Fitting a minibinder to the immunity protein Imm1

A tryptophan sits on one strand of Imm1, an immunity protein from Actinomycetes, in a site it shares with other aromatic rings and several acidic loops. A 69-residue minibinder was modelled against this surface.

The target sequence: MTMLSADLPAYGGDGWRHAASWAEVESMIGAALDRGDRNTPGWLQVGRDLETGEPGDFQLRVVADPDAGCAALLWFINVAPEEADDDELAQHLWVTFNPESPLEAPLLASDYDTEHFHDRFTVIDFEQAREALRDFCRSGGQRPQSVQWVAGDYYGRILQRLDVAGAA

The starting binder: MSRKELLYRAINFIYMKLDESKRKGKDIVFYIEDDFTDKEVKKLQKYFSDMPLEISPTEDGGLKVKVFR

Folding the sequences together gives this model.
Amino acid sequence: MTMLSADLPAYGGDGWRHAASWAEVESMIGAALDRGDRNTPGWLQVGRDLETGEPGDFQLRVVADPDAGCAALLWFINVAPEEADDDELAQHLWVTFNPESPLEAPLLASDYDTEHFHDRFTVIDFEQAREALRDFCRSGGQRPQSVQWVAGDYYGRILQRLDVAGAA
Amino acid sequence: MSRKELLYRAINFIYMKLDESKRKGKDIVFYIEDDFTDKEVKKLQKYFSDMPLEISPTEDGGLKVKVFR
């Protein structure tokens, strides 16, 4: 029974791997963070189909800099929000939020071409990232509650900050 | 499954395939076989309008999605 699936930079492009025990989950989280690459995002999923390779409904992107001990996470909304308007799609993408992030936070790539980078205020330390990844698995893919989140986009930008900049 | 949940699932699937295309370094074409209304197709097209992909309906009511490298 698969508890977590991942396609991580530590896996060298060999495809998805699957964890079926908490020991394997912890090893997979370690691979995502301790063996991460700040220039290469990794993916975590709950519910990925082992036979067909179809993604599950619950997914999270991680990019980690093990030298700096920090990471940024993007969580995809996995169910329609209770209050969502029938005519408009609700905010779908959420990024970790750390208002105390230092100015010299490392650049964490949000795509494989290294053309886009997470907003520095999305960068959290490994302790927070590790617990968030555990929560993601434990909850069956829900947005981890041990860290703060803010509305973001695919490239790891914070929408509230883009709105202010665009309004100028 | 509600119509909103169908759309949210489609969005999640498309994002995951977008990353797959970037990882493989090439264009991909894939299909989503659920039945989508014209209004729903337009919502998805608008939602992804600034991404390197095209969404079009199929004869069977599903979606054809092309992702550009």

Nothing here was made or tested in a lab, so every structure and binding effect is a prediction. The binder laid its first helix across the site, passing the target's tryptophan, Trp43, with support from its second helix and loops. A script made each mutant from the best design so far. Below, changed residues always belong to the binder, and the partners they touch to the target.

The first mutant changed leucine 18 to proline and arginine 23 to tyrosine, both in the first helix. Leu18 had rested on Tyr154, while Arg23 had paired with Asp7 and touched Tyr112. Relative to the start, the predicted interaction was much weaker. No reliable bound structure emerged. Proline disrupts helices and tyrosine cannot form a salt bridge, so either could be responsible.

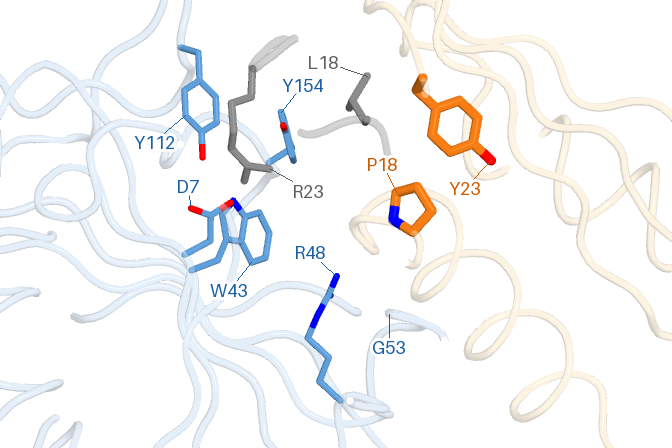
Leucine 18 to proline and arginine 23 to tyrosine, overlaid on the earlier pose near Asp7, Tyr112 and Tyr154, with old side chains gray, new ones orange and target residues blue. Each close-up shows one of several predicted models, with close polar atoms joined by dashes; a bond that most other predictions lack is treated as absent in the text.

Next came asparagine 12 to tyrosine and aspartate 19 to arginine, in the same helix. Asn12 had hydrogen bonded to Gln59, Ile77 and His92, and Asp19 to Trp43. With these changes, the modelled interaction was greatly strengthened, making this the best design so far. Tyr12 lay against Pro55, Gln59, Phe76 and Asn78, while Arg19 formed a salt bridge with Asp7 and met Trp43 and Tyr112. The ring probably covered more surface, and arginine suits a patch that is both acidic and aromatic, though their shares cannot be separated.

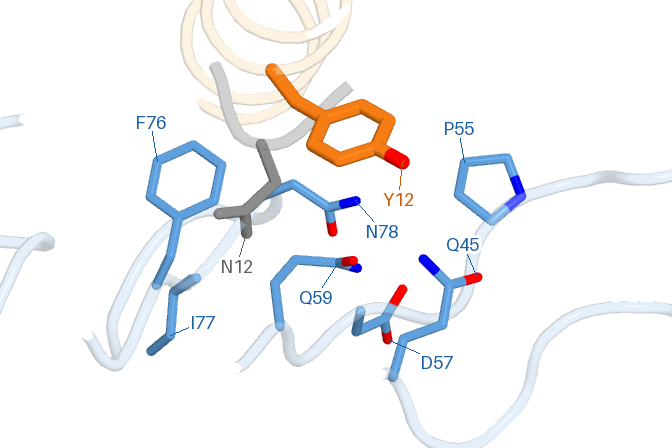
Asparagine 12 to tyrosine, among the target's Pro55, Gln59, Phe76 and Asn78.

With those changes carried forward, tyrosine 15 went to leucine and aspartate 50 to isoleucine. Tyr15, mid-helix, had nestled against Phe76, Leu93 and Tyr154, and Asp50, in a loop, had paired with Arg157. This binder was predicted to fall far short of the best design so far. Its placement was uncertain, perhaps because it gave up both a broad ring and a charge pair.

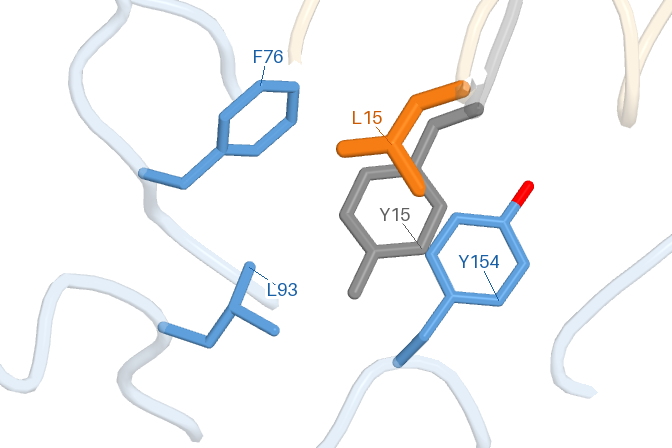
Tyrosine 15 to leucine, beside the target's Phe76, Leu93 and Tyr154.

Another mutant changed lysine 4 to tyrosine and methionine 51 to tyrosine. Lys4, early in the first helix, had touched Ala84, Asp85 and Asp86, and the loop residue Met51 had met Tyr154 and Tyr155. Predicted affinity fell. Tyr51 kept the same partners, but Tyr4 retained only Ala84, without lysine's backbone hydrogen bond. The extra bulk apparently bought nothing.

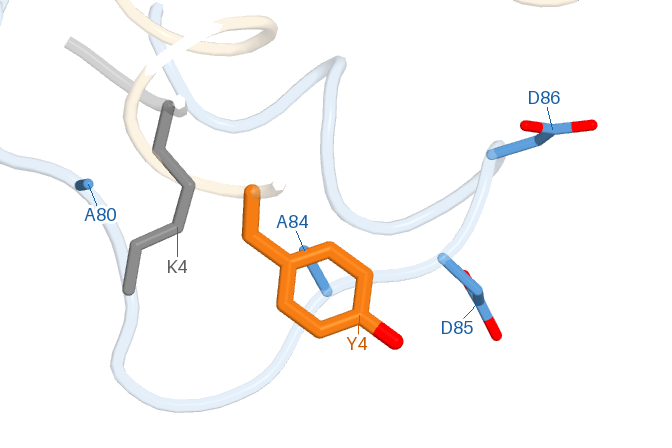
Lysine 4 to tyrosine, near the target's Ala84, Asp85 and Asp86.

Arginine 9 to glutamate was combined with arginine 23 to valine. These first-helix arginines had formed salt bridges with Asp57 and Asp7, respectively. The changes made the computed interaction much weaker, and left no dependable pose. Both bridges became impossible, and glutamate would probably repel Asp57.

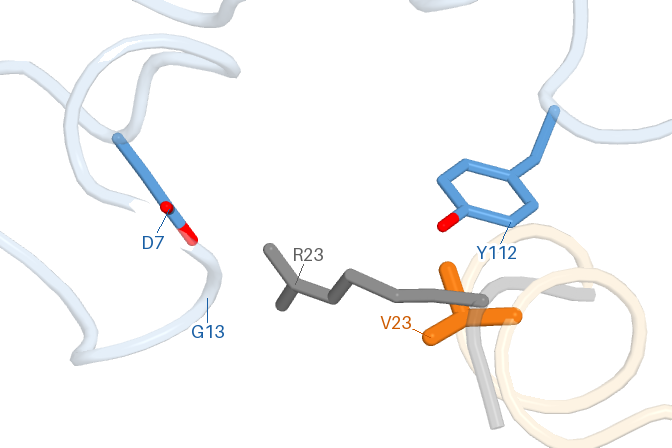
Arginine 23 to valine, near the target's Asp7 and Tyr112.

Then methionine 16 went to asparagine and arginine 23 to tryptophan. Met16 had leaned on Trp43, and Arg23 had engaged Asp7 and Tyr112. Once these changes were made, the predicted interaction was badly undermined. The binder found no convincing position. Asparagine offers a ring little greasy surface, and tryptophan offers an aspartate no charge, so both are plausible causes.

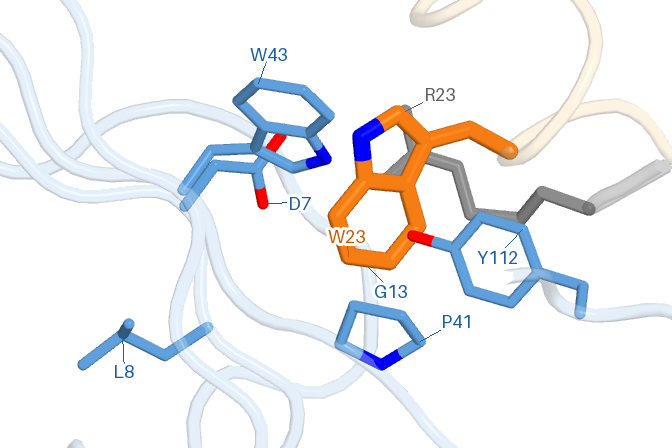
Arginine 23 to tryptophan, near the target's Asp7, Trp43 and Tyr112.

Arginine 9 to lysine came with lysine 22 to isoleucine, farther along the helix. Arg9 had paired with Asp57, and Lys22 had lain against Asp111. In the model, this binder greatly underperformed the best design so far, with no trustworthy complex. Isoleucine removed a positive charge beside an acidic loop, but the old contacts hardly explain so large a loss.

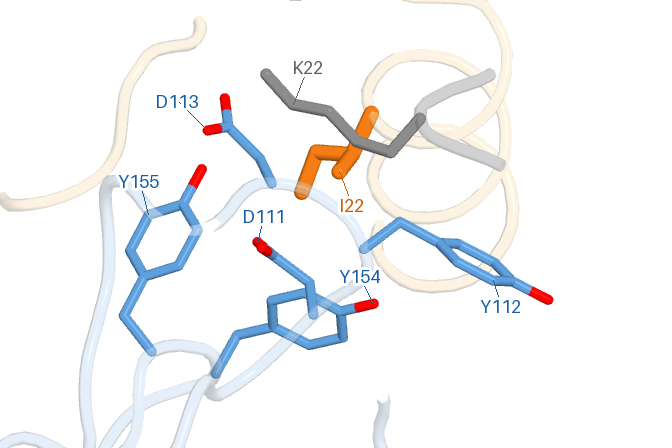
Lysine 22 to isoleucine, by the target's Asp111, Tyr112 and Asp113.

The next mutant changed tyrosine 12 to asparagine and arginine 19 to glutamine. Tyr12 had covered the patch around Pro55 and Phe76, and Arg19 had reached Asp7, Trp43 and Tyr112. Expected affinity dropped steeply. Asn12 touched only Asn78, while Gln19 hydrogen bonded to Trp43 and Tyr112 but lost Asp7. New hydrogen bonds seemed a poor trade for a ring and a salt bridge.

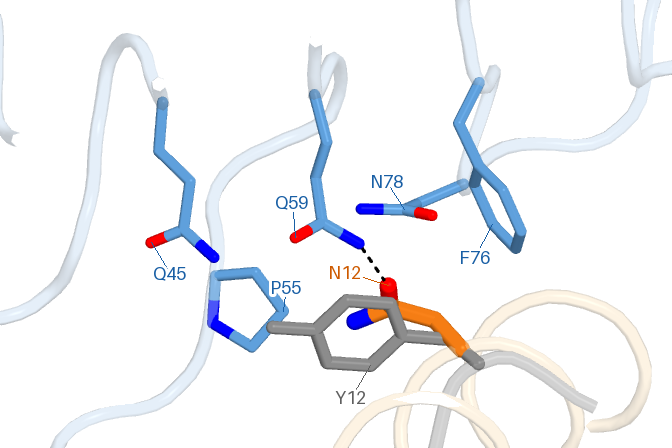
Tyrosine 12 to asparagine, near the target's Pro55, Phe76 and Asn78.

Glutamate 5 to asparagine was paired with leucine 18 to phenylalanine, both on the first helix. Glu5 had only grazed Val79 and Ala80, and Leu18 had touched Tyr154. Together they made the predicted interaction stronger, and this became the best design so far. Asn5 settled against Val79 and hydrogen bonded to the Ala80 backbone, Phe18 reached both Tyr154 and Tyr155, and the binder's Arg9 gained a hydrogen bond to Asn78. A closer fit at either changed position could explain the gain.

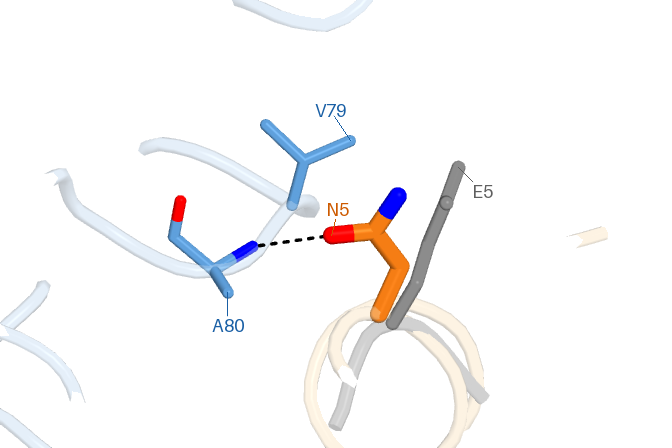
Glutamate 5 to asparagine, beside the target's Val79 and Ala80.

On that new background, tyrosine 12 went to histidine and arginine 23 to isoleucine. Tyr12 now also hydrogen bonded to Gln45, and Arg23 still paired with Asp7. After these changes, the modelled interaction was severely weakened. No reliable pose remained. Histidine is shorter and more polar than tyrosine, and isoleucine is uncharged, so both spots may have suffered.

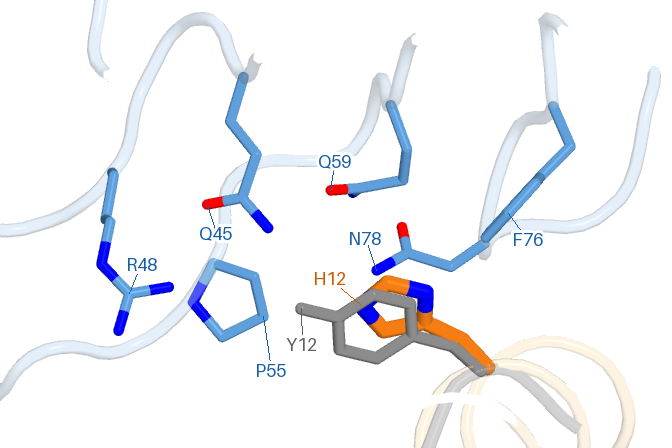
Tyrosine 12 to histidine, overlaid on the earlier pose near the target's Gln45, Pro55 and Phe76.

Tyrosine 8 to threonine came with tyrosine 47 to serine. Tyr8 had spanned Asn78 through Pro81, Leu89 and His92, hydrogen bonding to the Ala90 backbone. Tyr47, on the second helix, had shared Leu89 and His92. This binder was computed to do far worse than the best design so far. Thr8 kept only Asn78 and Val79, and Ser47 just brushed Leu89. Small side chains probably left this surface uncovered.

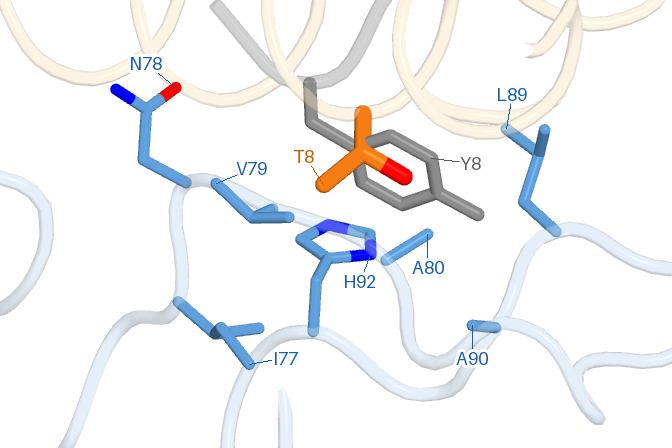
Tyrosine 8 to threonine, among the target's Asn78, Val79, Leu89 and His92.

Next were lysine 4 to isoleucine and phenylalanine 18 to isoleucine. Lys4 had touched Ala80 and Ala84, and Phe18 had met Tyr154 and Tyr155. Predicted affinity stayed about level, and the changes were not kept. Ile4 held on to Ala80, Ile18 only skimmed Asp111 and Tyr154, and the binder's Arg9 picked up a salt bridge with Glu54. Neither old side chain seemed essential, although that bridge may have masked a loss.

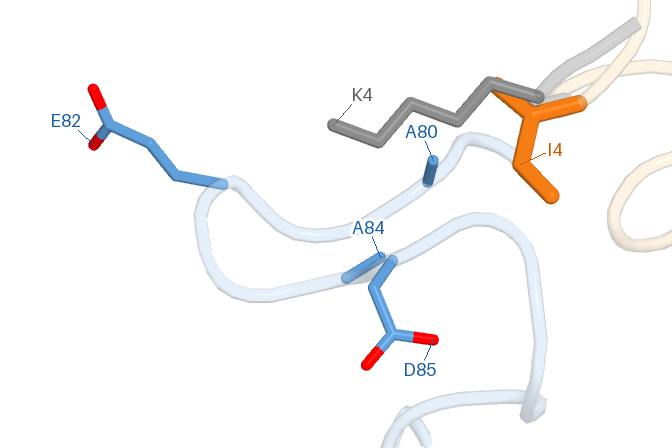
Lysine 4 to isoleucine, near the target's Ala80 and Ala84.

Lysine 22 to phenylalanine was tried with lysine 43 to arginine. Lys22 had rested on Asp111 and Tyr112, while Lys43, in the second helix, had hydrogen bonded to the backbone of Asp86 and Asp87. Relative to the best design so far, the computed interaction was weaker. Phe22 kept the same neighbours, and Arg43 held Asp87 and touched Leu89 but released Asp86. That lost bond, or the missing charge near Asp111, may account for the decline.

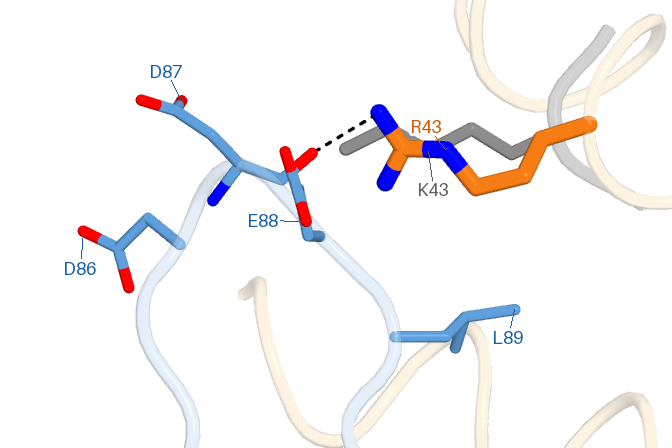
Lysine 43 to arginine, by the target's Asp86, Asp87 and Leu89.

Another mutant changed tyrosine 12 to asparagine and arginine 19 to phenylalanine. Tyr12 had stretched from Gln45 to Asn78, and Arg19 had paired with Asp7 beside Trp43 and Tyr112. With these changes, the predicted interaction was greatly undermined. Asn12 hydrogen bonded to Gln59, Ile77, Asn78 and His92, and Phe19 kept both aromatic partners but not Asp7. Even new salt bridges from the binder's Lys4, Lys22 and Lys39 did not compensate, suggesting that where a contact forms matters greatly.

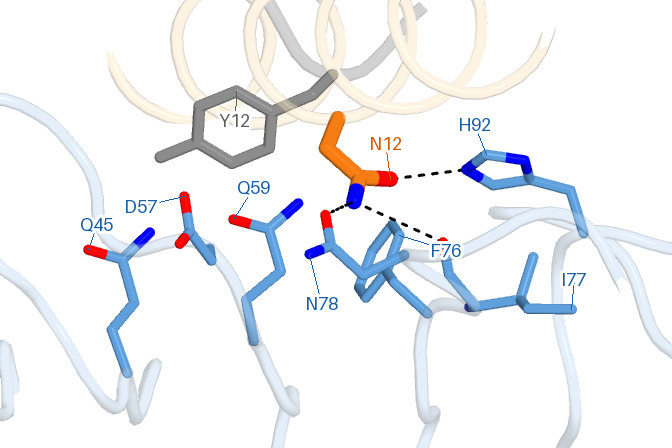
Tyrosine 12 to asparagine, near the target's Gln59, Ile77, Asn78 and His92.

Tyrosine 15 to arginine was combined with lysine 43 to glutamate. Tyr15 had sat against Phe76, Leu93 and Tyr154, and Lys43 had bonded to the loop at Asp86 and Asp87. This binder was predicted to trail the best design so far by a wide margin. Arg15 touched Trp43 and Phe76 but left Leu93 and Tyr154, while Glu43 scarcely reached the loop. The likely costs were a charge in a hydrophobic patch and an acid facing other acids.

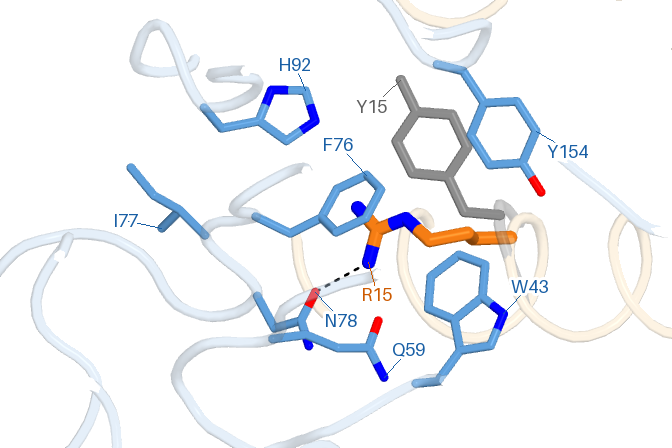
Tyrosine 15 to arginine, near the target's Trp43, Phe76 and Tyr154.

Then arginine 19 went to glutamate and lysine 43 to histidine. Arg19 had paired with Asp7, and Lys43 had reached the backbone of Asp86 and Asp87. Modelled affinity fell sharply, and no credible pose was found. Glutamate probably repelled Asp7, while histidine lacks lysine's reach and is mostly neutral.

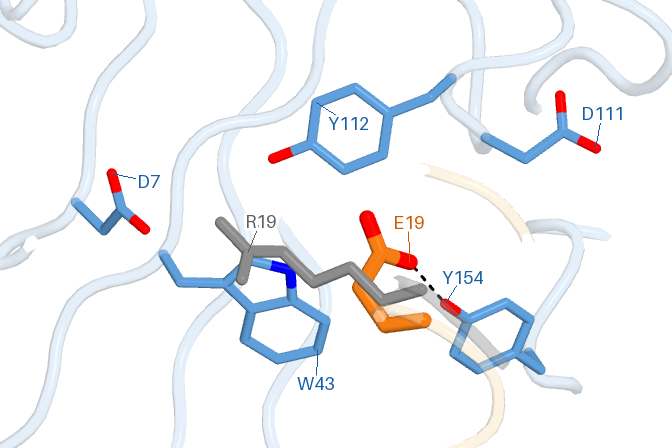
Arginine 19 to glutamate, near the target's Asp7, Trp43 and Tyr112.

Phenylalanine 18 to leucine came with arginine 19 to phenylalanine. These helix neighbours had touched Tyr154 and Tyr155, and Asp7, Trp43 and Tyr112, respectively. The changes made the predicted interaction far weaker, leaving the binder's position unclear. Leu18 had been tolerated in earlier designs, so losing arginine is the likelier cause.

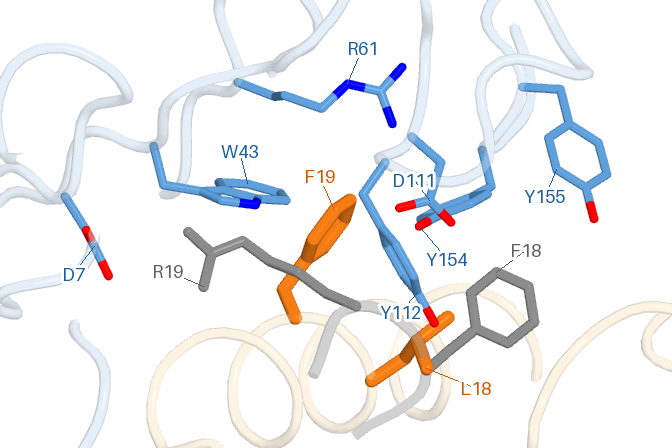
Phenylalanine 18 to leucine and arginine 19 to phenylalanine, near the target's Asp7, Trp43, Tyr154 and Tyr155.

Tyrosine 12 to serine was paired with arginine 23 to valine. Tyr12 had covered Pro55, Gln59, Phe76 and Asn78, and Arg23 had met Asp7 and Tyr112. Once both were replaced, the computed interaction was heavily weakened. Ser12 reached only Asn78, and Val23 only Tyr112. Again, lost ring packing and a lost salt bridge were the probable reasons.

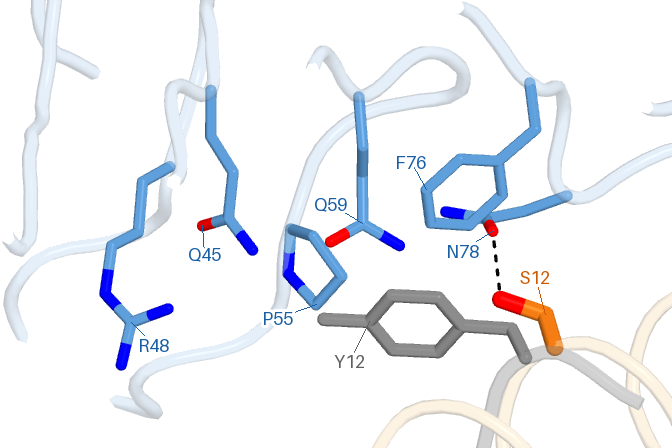
Tyrosine 12 to serine, near the target's Pro55, Gln59, Phe76 and Asn78.

Asparagine 5 to serine came with arginine 9 to phenylalanine. Asn5 had engaged Val79 and the Ala80 backbone, and Arg9 had bonded to Asp57 and Asn78. This binder was predicted to perform far below the best design so far, with no dependable pose. Phenylalanine cannot supply arginine's polar side-chain bonds, and serine may be too short for Ala80.

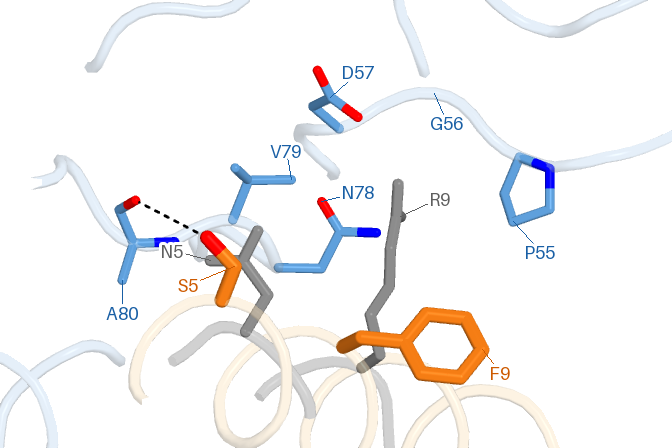
Asparagine 5 to serine and arginine 9 to phenylalanine, near the target's Asp57, Asn78, Val79 and Ala80.

The best design overall carried Asn5, Tyr12, Phe18 and Arg19. It was predicted to bind far better than the start, with a confidently modelled interface.

Its sequence: MSRKNLLYRAIYFIYMKFRESKRKGKDIVFYIEDDFTDKEVKKLQKYFSDMPLEISPTEDGGLKVKVFR

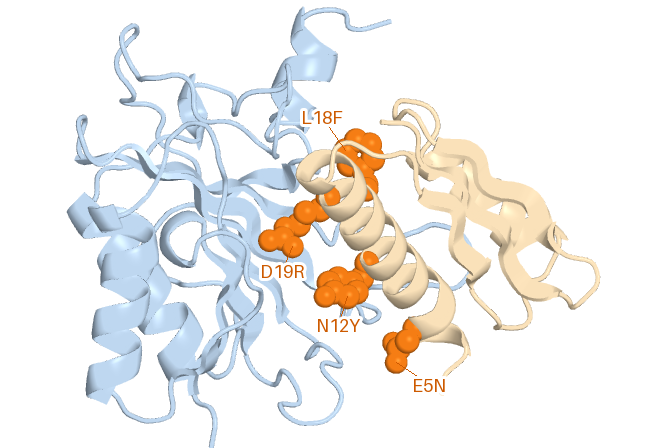
The final complex, with the target pale blue, the binder pale orange and side chains that differ from the start as orange spheres.

Changes always came in pairs, so lessons about single positions are inferences. The predictions favor a first helix with large aromatic side chains at its centre: Tyr8 against the target's Leu89 and His92, Tyr12 over Pro55 and Phe76, and Tyr15 against Phe76, Leu93 and Tyr154. The binder's Met16 and Tyr47 add packing against the target's Trp43 and Leu89, respectively.

Around that core, the predictions favor long, positive side chains: the binder's Arg19 and Arg23 at the target's Asp7, Arg9 at Asp57, and lysines 22 and 43 beside the acidic loops. The binder's Asn5 suits the target's Ala80 backbone, and its Asp50 complements Arg157. Binder positions 4 and 18 look more forgiving, since both accepted isoleucine. The predictions argue against shrinking the central tyrosines, replacing those arginines, facing the target's aspartates with more acid, or putting proline in the binding helix.